The target was HpcH/HpaI aldolase, possibly a single domain of it.

Target sequence: MIGCDGKWAIHPSQIEIGNEVFAPDPEVAERAKRIVDAYAEAMDEGKGAVSVDGQMVDEATNKMAQDIVETAEAAGIL

Starting antibody Fv, numbered sequentially along each chain: VH: QVKLVESGGGVVQPGRSLRLSCEASGFEIQYYDMHWVRQAPGKGLEWVAVIKYSRGRKYYADSVKGRFTISRDNSKNTVFMQMDSLRAEDTAVYYCHRFFVTSRRASDYWGQGTLVTVSS VL: DIQMTQSPSTLSASVGDRVTITCRASQFIGNNLAWYQQKPGKAPKLLIYKASSLLSGVPSRFSGSGSETHFTLTISSLQPDDVATYYCQEYSGLVWTFGQGTKVEIK

Structure prediction before any mutation:
């Protein structure tokens, strides 16, 4: 049911906000895609790391970027 | 060197099941989308399925949806395809395929294929 | 699903001829189109990606053009080594589609 007393942010609009918090911002998704692409190129070239936008991308950073890309693809953003 | 080797093909009757394997070397499968593509004898290529990298979401061609399941075991560097309720039209060579395109280049690797024959 | 239609189904030409193969998508795919070459008994190999980018090691007589829904593969001067079946493939979404193929022969 819609809304509880004193919990304006929790009724149906908050549920929608909660679901949207899990969907990435398009700009975040695009940067994550650049990271994933650069890392994949580096790995095929036998490199262990790559720099994107002045930041070193390691395995952990790449995995986080891959999660963002996969989520964005499923959401239709990418 | 990147290498993909498929196995598990064979001759089975309609309605039966088979499990295909694709063993990868020279890269770690968990960082790449991995695909299955099939080709019926004398026919064209048909894309079948993908397992996406990190979260492993799976997508299928309509022709196999509900009957085939793609999966992977990262510790064995192996992609699988469980094929249930097989039909005569599933007869094909099945290829394991790693493909990606970036702004700068593309990467394209295929295995040699494994033959599945579904026949009464 | 996106439908990919290739033409012609079979093409016969002489050595040295210019060969053109076309591929039409049933909806907008941008430049997310690849061309593959396949010889009998072998796995396909990529020739062109992003509609017009030539993969390293592919002879320069191969070229691709087009965007959105209409695409062409051109072999500027057909060689005996080019006898094969050619496929377009779209990769614009989560589910992918190949064209039905074009068999190229030398007469």
């Amino acid at each position: 049911m819609i809304g509880c007393d004193g919990k304006w942010a929790i009724h149906p609009s908050q549920i929608e906000i909660g679901n949207e918090v899990f969907a990435p911002d398009p700009e975040v998704a695009e940067r994550a895609k650049r990271i994933v692409d650069a890392y994949a190129e580096a790995m095929d070239e036998g490199k262990g790391a790559v720099s994107v936008d002045g930041q070193m991308v390691d395995e952990a950073t790449n995995k986080m970027a891959q999660d963002i890309v996969e989520t964005a693809e499923a959401a239709g953003i990418l | 060197q990147v290498k993909l080797v498929e196995s598990g093909g064979g001759v089975v009757q309609p309605g039966r099941s088979l499990r295909l394997s694709c063993e990868a070397s020279g890269f770690e499968i968990q960082y790449y989308d991995m695909h299955w593509v099939r080709q019926a004898p004398g026919k064209g290529l048909e894309w079948v399925a993908v397992i996406k990298y990190s979260r492993g979401r799976k997508y299928y061609a309509d022709s196999v949806k509900g009957r085939f399941t793609i999966s992977r075991d990262n510790s064995k560097n192996t992609v699988f395809m469980q094929m249930d309720s097989l039909r005569a039209e599933d007869t094909a060579v099945y290829y394991c395929h790693r493909f990606f395109v970036t702004s700068r280049r593309a990467s394209d690797y295929w295995g040699q294929g494994t033959l599945v024959t579904v026949s009464s | 699903d996106i439908q990919m239609t290739q033409s012609p189904s079979t093409l016969s030409a002489s050595v040295g001829d210019r060969v053109t193969i076309t591929c039409r998508a049933s909806q907008f795919i941008g430049n997310n189109l690849a061309w593959y070459q396949q010889k009998p008994g072998k796995a396909p190999k990529l020739l062109i990606y992003k509609a017009s980018s030539l993969l390293s090691g592919v002879p320069s007589r191969f070229s691709g053009s087009g965007s959105e829904t209409h695409f062409t593969l051109t072999i500027s001067s057909l060689q005996p080594d080019d006898v094969a079946t050619y496929y377009c493939q779209e990769y614009s979404g989560l589910v992918w589609t190949f064209g039905q193929g074009t068999k190229v022969e030398i007469k």

All structures were computed, and every change in binding reflects a model's prediction for that variant rather than a measurement.

## Mutant 1: heavy T102I

In the starting design, the first reference, heavy Thr102 of CDR-H3 lay against target Asp37 and Glu41 and hydrogen-bonded to Glu41. In silico, T102I lowered affinity sharply. The mutant could not be placed reliably on the target. Isoleucine keeps threonine's branching but lacks its hydroxyl, so it probably left a carboxylate facing hydrocarbon.

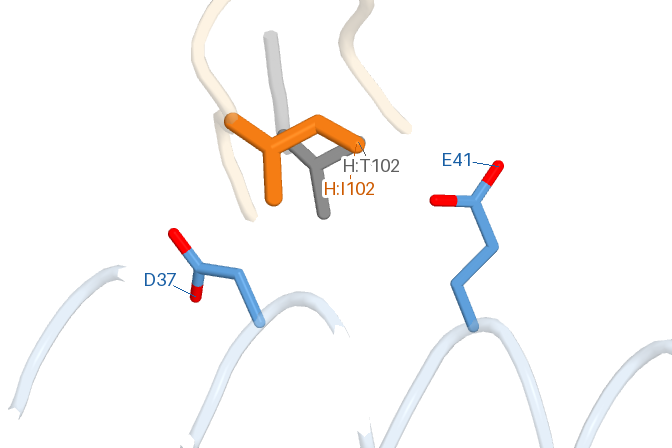
Heavy T102I beside target Asp37 and Glu41, with the old side chain gray, the new one orange and target residues blue. Here and below, any dashes link polar atoms that lie close in one sampled model; the discussion ignores those that don't recur across predictions.

## Mutant 2: heavy S54G, heavy R55G and light L94S

Heavy Ser54 touched target Gln66 and hydrogen-bonded to Asp67. Heavy Arg55 rested on Asp67 and made a backbone hydrogen bond to Glu70, while light Leu94 touched target Glu73. Were all three substitutions made, binding would probably be almost untouched, so the reference stayed.

Heavy Gly54 only grazed the target and light Ser94 had no lasting contact, but heavy Gly55 retained the bond to Glu70. This part of CDR-H2 seemed to rely more on its backbone than on these side chains.

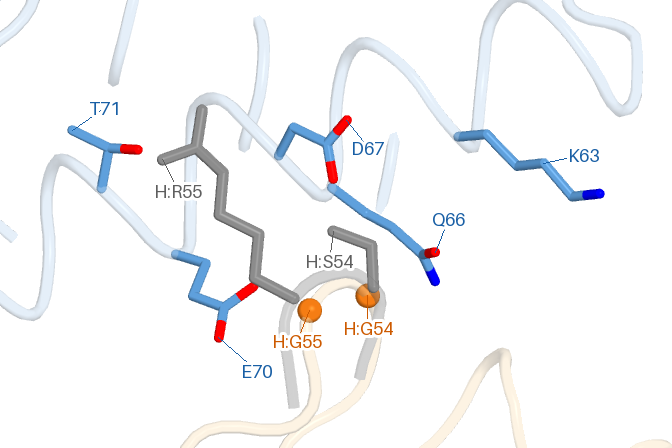
Heavy S54G and R55G with target Lys63, Gln66, Asp67, Glu70 and Thr71.

## Mutant 3: heavy Y32F

Heavy Tyr32 of CDR-H1 only brushed target Ala40, Met43 and Asp44. Y32F was predicted to be favorable for binding, and the mutant became the reference.

Heavy Phe32 packed against Met43 and Asp44, perhaps because the ring could settle closer without its hydroxyl. Heavy Arg105 gained a salt bridge to target Glu45 and a hydrogen bond to the Glu41 backbone, although heavy Arg104 stopped packing on Glu41.

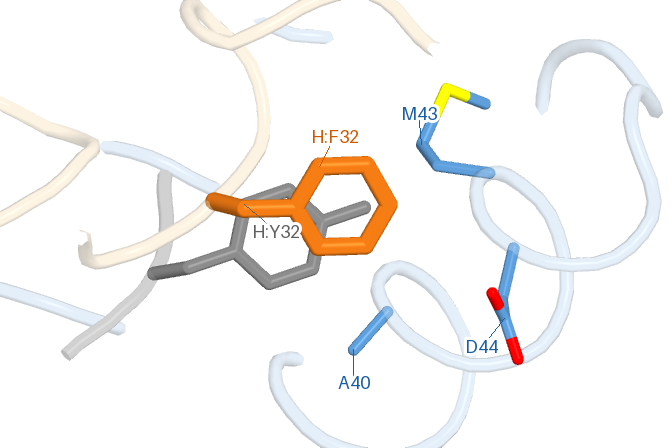
Heavy Y32F with target Ala40, Met43 and Asp44.

## Mutant 4: heavy Y53T, heavy R98Y and light L94F

Heavy Tyr53 leaned on target Gln66, heavy Arg98 formed a salt bridge with Asp44, and light Leu94 touched Glu70, Glu73 and Ala74. In silico, the three substitutions greatly weakened affinity, and no dependable pose emerged. Losing the ring at heavy 53, losing the charge at heavy 98 or enlarging light 94 could each have contributed.

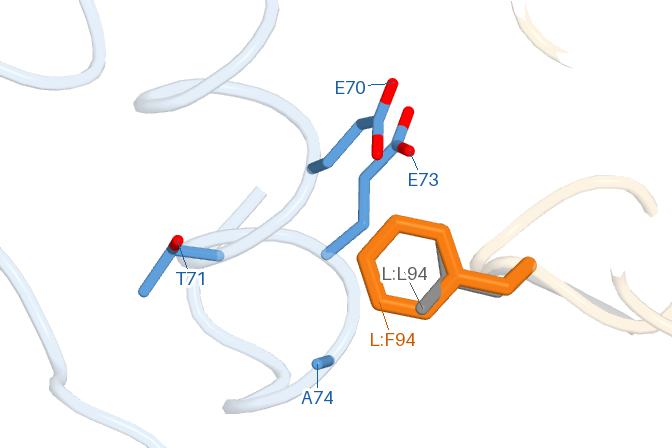
Light L94F, laid onto the reference pose, with target Glu70, Thr71, Glu73 and Ala74.

## Mutant 5: heavy Y31M, heavy D33V and light L94Y

Heavy Tyr31 lay against target Met43 and Glu59, heavy Asp33 had no consistent partner, and light Leu94 still met Glu70, Glu73 and Ala74. With these substitutions, binding would probably be severely compromised. The model again found no convincing complex. Both this mutant and the previous one put an aromatic ring at light 94, but neither isolated its effect.

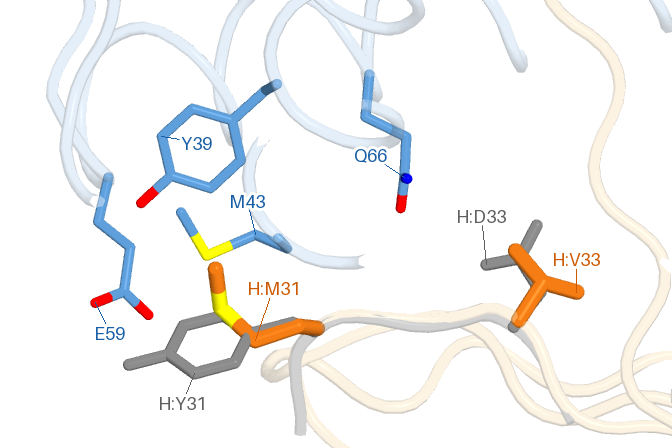
Heavy Y31M and D33V, laid onto the reference pose, with target Tyr39, Met43, Glu59 and Gln66.

## Mutant 6: heavy Y53A, Y59F and S107K

Heavy Tyr53 packed against target Gln66, while the hydroxyl-bearing heavy Tyr59 and Ser107 hydrogen-bonded to Glu70 and Asp44, respectively. The combination was computed to be unfavorable for binding.

Heavy Ala53 scarcely reached Gln66, heavy Phe59 lost its contact, and heavy Lys107 formed a salt bridge with Asp44. Heavy Phe100 shifted from Asp44 toward Asp37 and Glu41. The new ion pair apparently could not offset the losses in CDR-H2.

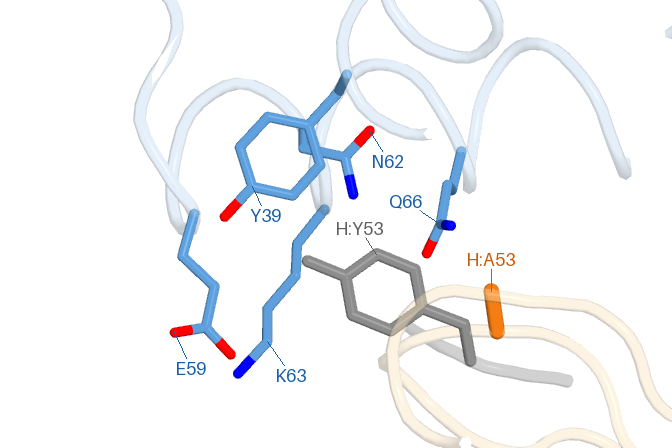
Heavy Y53A with target Tyr39, Glu59, Asn62, Lys63 and Gln66.

## Mutant 7: heavy S54T

In the reference, heavy Ser54 touched target Gln66 and hydrogen-bonded to it through its backbone. In silico, S54T reduced affinity.

Heavy Thr54 kept the packing but lost the bond. Farther away, heavy Arg105 and Ser107 lost hydrogen bonds to target Glu41 and Asp44. Even one added methyl group may have disturbed how the loop sat on the helix.

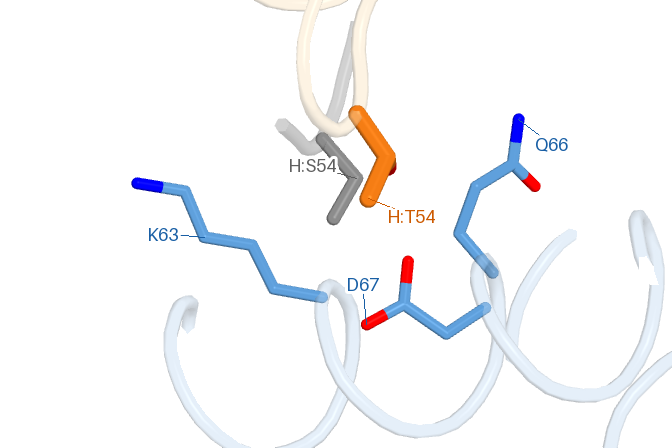
Heavy S54T with target Lys63, Gln66 and Asp67.

## Mutant 8: heavy R55M, R98K and R105H

All three heavy-chain arginines formed salt bridges: Arg55 with target Asp67, Arg98 with Asp44, and Arg105 with Asp44 and Glu45. Arg105 also contacted Glu41. If the substitutions were made together, binding would probably be improved, and this mutant became the reference.

Heavy Met55 lay across Asp67 and Glu70, with a backbone bond to Glu70, and heavy Lys98 preserved the salt bridge. Heavy His105 packed against Glu41 and Glu45 and hydrogen-bonded to Asp44, while heavy Arg104 regained its packing on Glu41. Fit seemed to matter more than total positive charge, even on this acidic surface, though no single substitution could be credited.

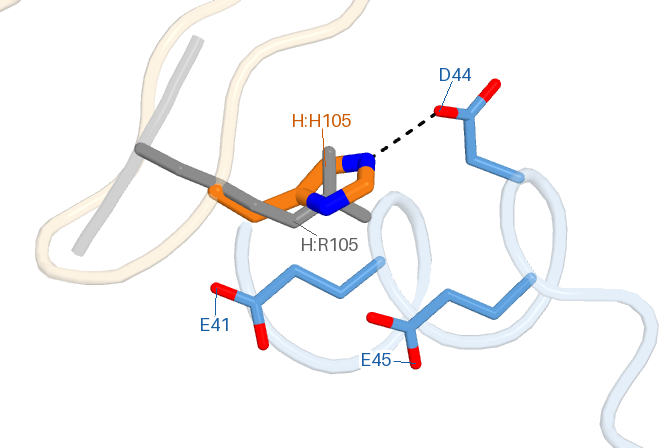
Heavy R105H with target Glu41, Asp44 and Glu45.

## Mutant 9: heavy F32I

Heavy Phe32 now rested on target Ala40 and Met43. F32I was predicted to be roughly neutral for binding and was not carried forward.

Heavy Ile32 made only glancing contact with Ala40, so close ring packing appeared dispensable. The earlier gain over tyrosine may have owed more to removing the hydroxyl.

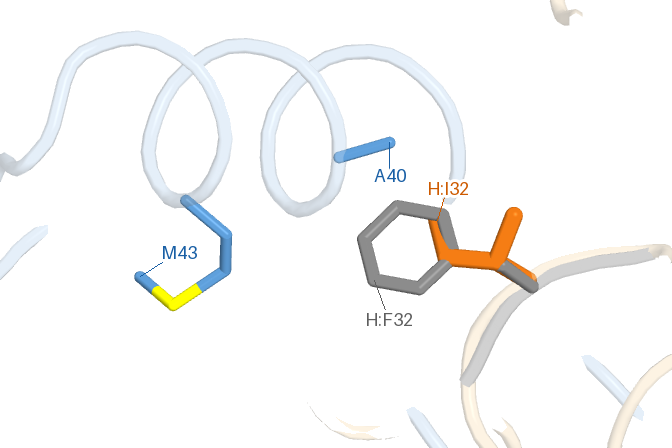
Heavy F32I with target Ala40 and Met43.

## Mutant 10: heavy S54K, R57H and H105N

Heavy Ser54 touched target Lys63 and Gln66 and hydrogen-bonded to Asp67 and Glu70. Heavy Arg57 met Glu70 through both its backbone and a salt bridge and also touched Ala74, while heavy His105 contacted Glu41, Asp44 and Glu45. In silico, replacing all three cut affinity steeply.

No reliable pose was obtained. A long lysine at the closely surrounded heavy 54, near target Lys63, was a plausible cause, but its effect could not be separated from the others.

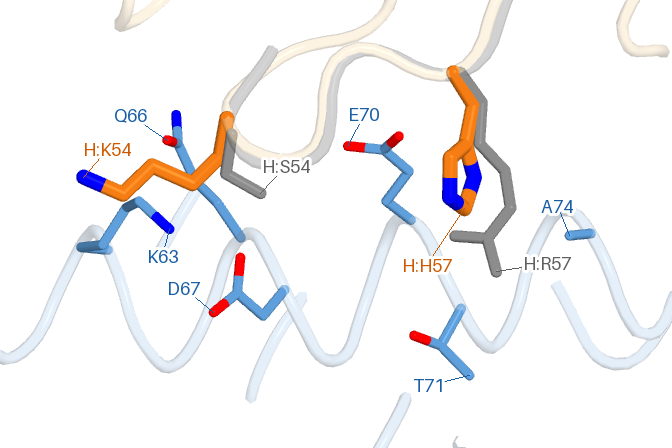
Heavy S54K and R57H, laid onto the reference pose, with target Lys63, Gln66, Asp67, Glu70, Thr71 and Ala74.

## Mutant 11: heavy S54F

This substitution altered only heavy Ser54, with its hydrogen bonds to target Asp67 and Glu70. If S54F were made, binding would probably be badly compromised.

Heavy Phe54 packed against Lys63, Gln66 and Asp67 and made a backbone bond to Gln66, but serine's bonds disappeared. Heavy Tyr31 lost its hold on target Glu59 and Gln66 and picked up Tyr39. The ring likely found room only by displacing neighboring contacts.

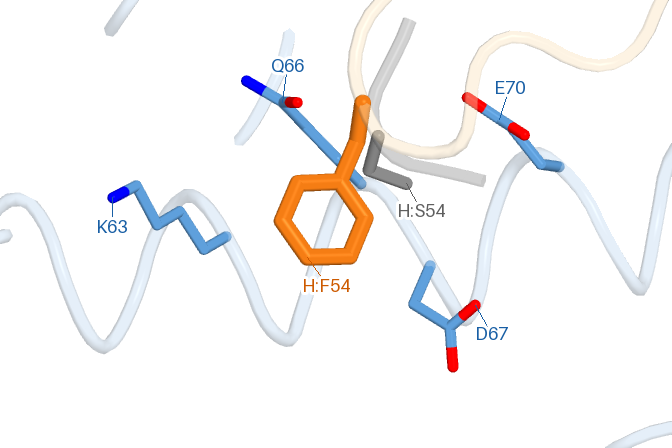
Heavy S54F with target Lys63, Gln66, Asp67 and Glu70.

## Mutant 12: heavy D33A

Heavy Asp33 had no persistent contact with the target. D33A was computed to be favorable for binding and gave the next reference.

Heavy Ala33 did not engage the target either, so direct contacts offered no explanation. Nearby, heavy Gln30 took over from Tyr31 in making a backbone bond to target Gln66. Heavy Tyr31 gained packing on target Tyr39, and heavy Phe32 replaced Phe100 against Asp44. Removing a negative charge may have eased repulsion from the acidic target or let CDR-H1 resettle. Valine had also removed that charge, but alongside two other substitutions.

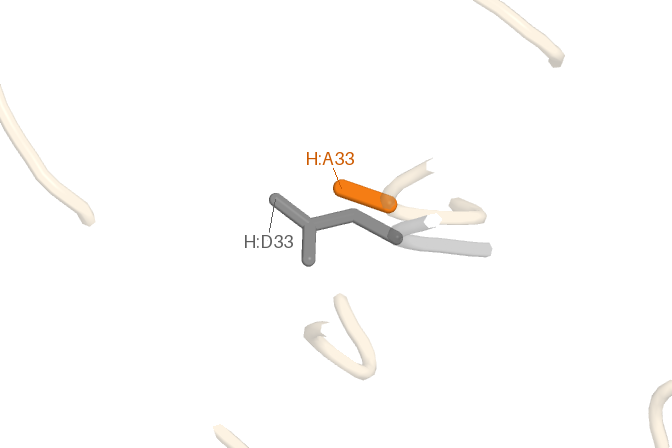
Heavy D33A, with no target residue close enough to be drawn.

## Mutant 13: heavy Y53D, G56R and R57M

Heavy Tyr53 packed against target Val36, Gln66 and Glu70. Its backbone, like those of heavy Gly56 and Arg57, hydrogen-bonded to Glu70, and Arg57 also lay on Glu70 and Ala74. In silico, the three substitutions lowered affinity substantially.

Heavy Arg56 gained a salt bridge to Asp67 and a hydrogen bond to Thr71, and heavy Met57 kept most of arginine's contacts. Heavy Asp53 bonded to Gln66 but brought its negative charge close to Glu70, and heavy Ser54 lost bonds to Lys63, Gln66 and Asp67. Repulsion and lost packing probably outweighed the gains.

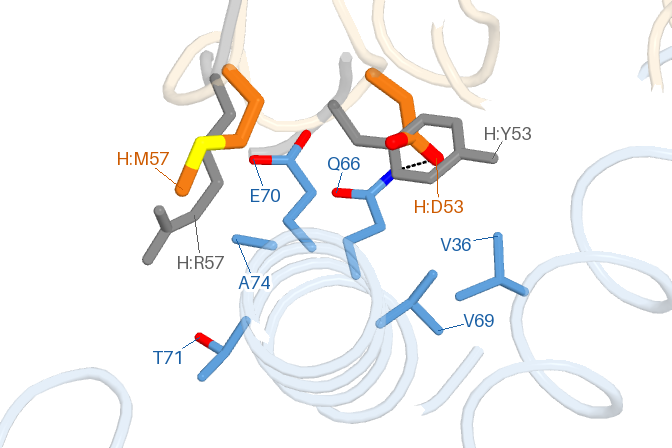
Heavy Y53D and R57M with target Val36, Gln66, Val69, Glu70, Thr71 and Ala74.

## Mutant 14: heavy R57N

Heavy Arg57 was hydrogen-bonded to target Glu70 and packed against it and Ala74. If R57N were made, binding would probably be little changed, and the reference was retained.

Heavy Asn57 no longer reached Ala74 but preserved the bonds and packing at Glu70. These, rather than arginine's length or charge, appeared to be what the position supplied.

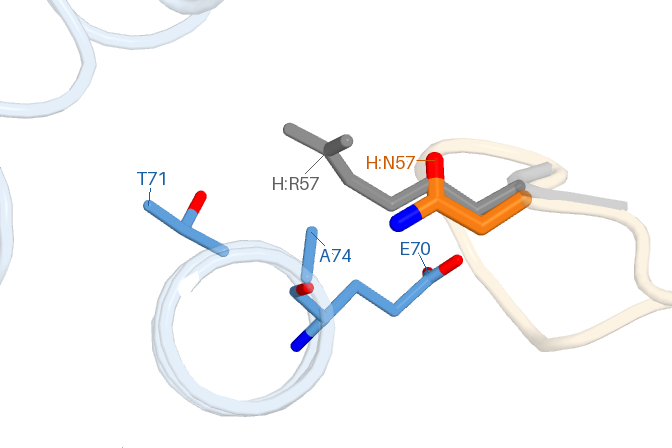
Heavy R57N with target Glu70, Thr71 and Ala74.

## Mutant 15: heavy S54L

Heavy Ser54 now hydrogen-bonded to target Lys63, Gln66, Asp67 and Glu70. S54L was predicted to be unfavorable for binding.

Heavy Leu54 packed against Lys63 and Gln66 and kept the backbone bonds to Gln66 and Glu70, but lost the rest. Heavy Gln30 and Tyr31 also shed contacts. Since glycine had been tolerated in a combination, excess bulk was a likelier cause than the missing hydroxyl alone.

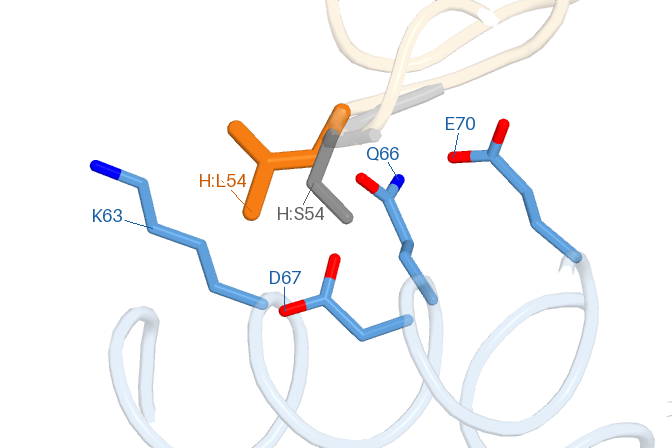
Heavy S54L with target Lys63, Gln66, Asp67 and Glu70.

## Mutant 16: heavy Y53D

Heavy Tyr53, which spanned target Val36, Gln66 and Glu70, was here replaced on its own. In silico, Y53D caused a large drop in affinity, leaving no credible pose.

This substitution was therefore enough to account for the outcome of mutant 13. It probably both removed a broad packing surface and set a carboxylate against that of Glu70.

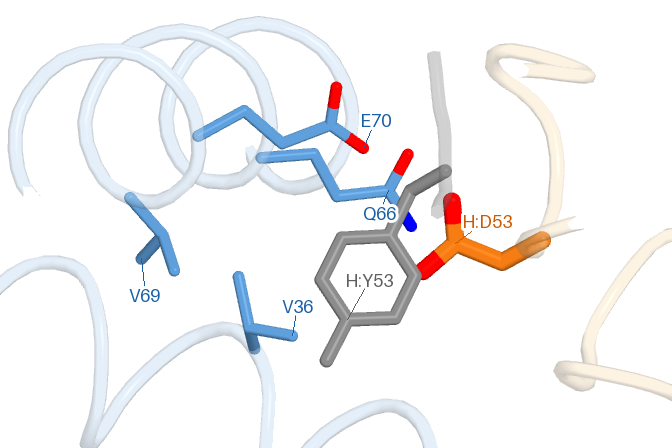
Heavy Y53D with target Val36, Gln66, Val69 and Glu70.

## Recognition of the target

The best design was mutant 12, which carried heavy Y32F, D33A, R55M, R98K and R105H. It had a confidently modelled interface and was predicted to bind far better than the starting antibody.

Final sequence: VH: QVKLVESGGGVVQPGRSLRLSCEASGFEIQYFAMHWVRQAPGKGLEWVAVIKYSMGRKYYADSVKGRFTISRDNSKNTVFMQMDSLRAEDTAVYYCHKFFVTSRHASDYWGQGTLVTVSS VL: DIQMTQSPSTLSASVGDRVTITCRASQFIGNNLAWYQQKPGKAPKLLIYKASSLLSGVPSRFSGSGSETHFTLTISSLQPDDVATYYCQEYSGLVWTFGQGTKVEIK

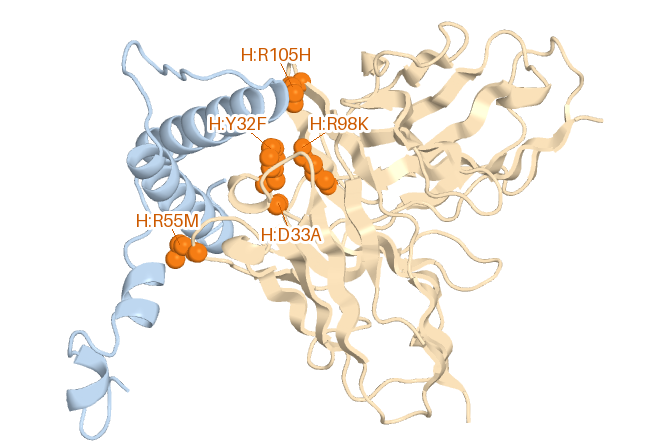
The whole final complex, with the target pale blue, the binder pale orange and side chains that differ from the start as orange spheres.

The heavy chain carried nearly all of the interface with this acidic, helical surface. Against target Asp37, Glu41, Asp44 and Glu45, the predictions favored hydrogen-bond donors and selected positive charges: heavy Thr102, Arg104, His105, Ser107 and Lys98, with Phe100 packing alongside. Of these, only Thr102 was tested alone. In CDR-H1, they favored a nonpolar side chain at heavy 32, near target Ala40, and a small, uncharged one at heavy 33, while heavy Tyr31 remained against target Tyr39, Met43 and Glu59.

Around target Gln66, Asp67 and Glu70, the predictions favored a close-fitting CDR-H2 whose backbone bonded to Glu70, with tyrosine at heavy 53 and nothing larger than serine at heavy 54. Heavy 55 and 57 did not need a positive charge. At the edge, heavy Lys52 and light Leu94 met target Glu73.

The predictions argued against acidic residues at heavy 33 or 53, bulk at heavy 54, and isoleucine in place of the hydroxyl-bearing heavy Thr102. They also gave no support to gaining salt bridges at the expense of existing packing and hydrogen bonds.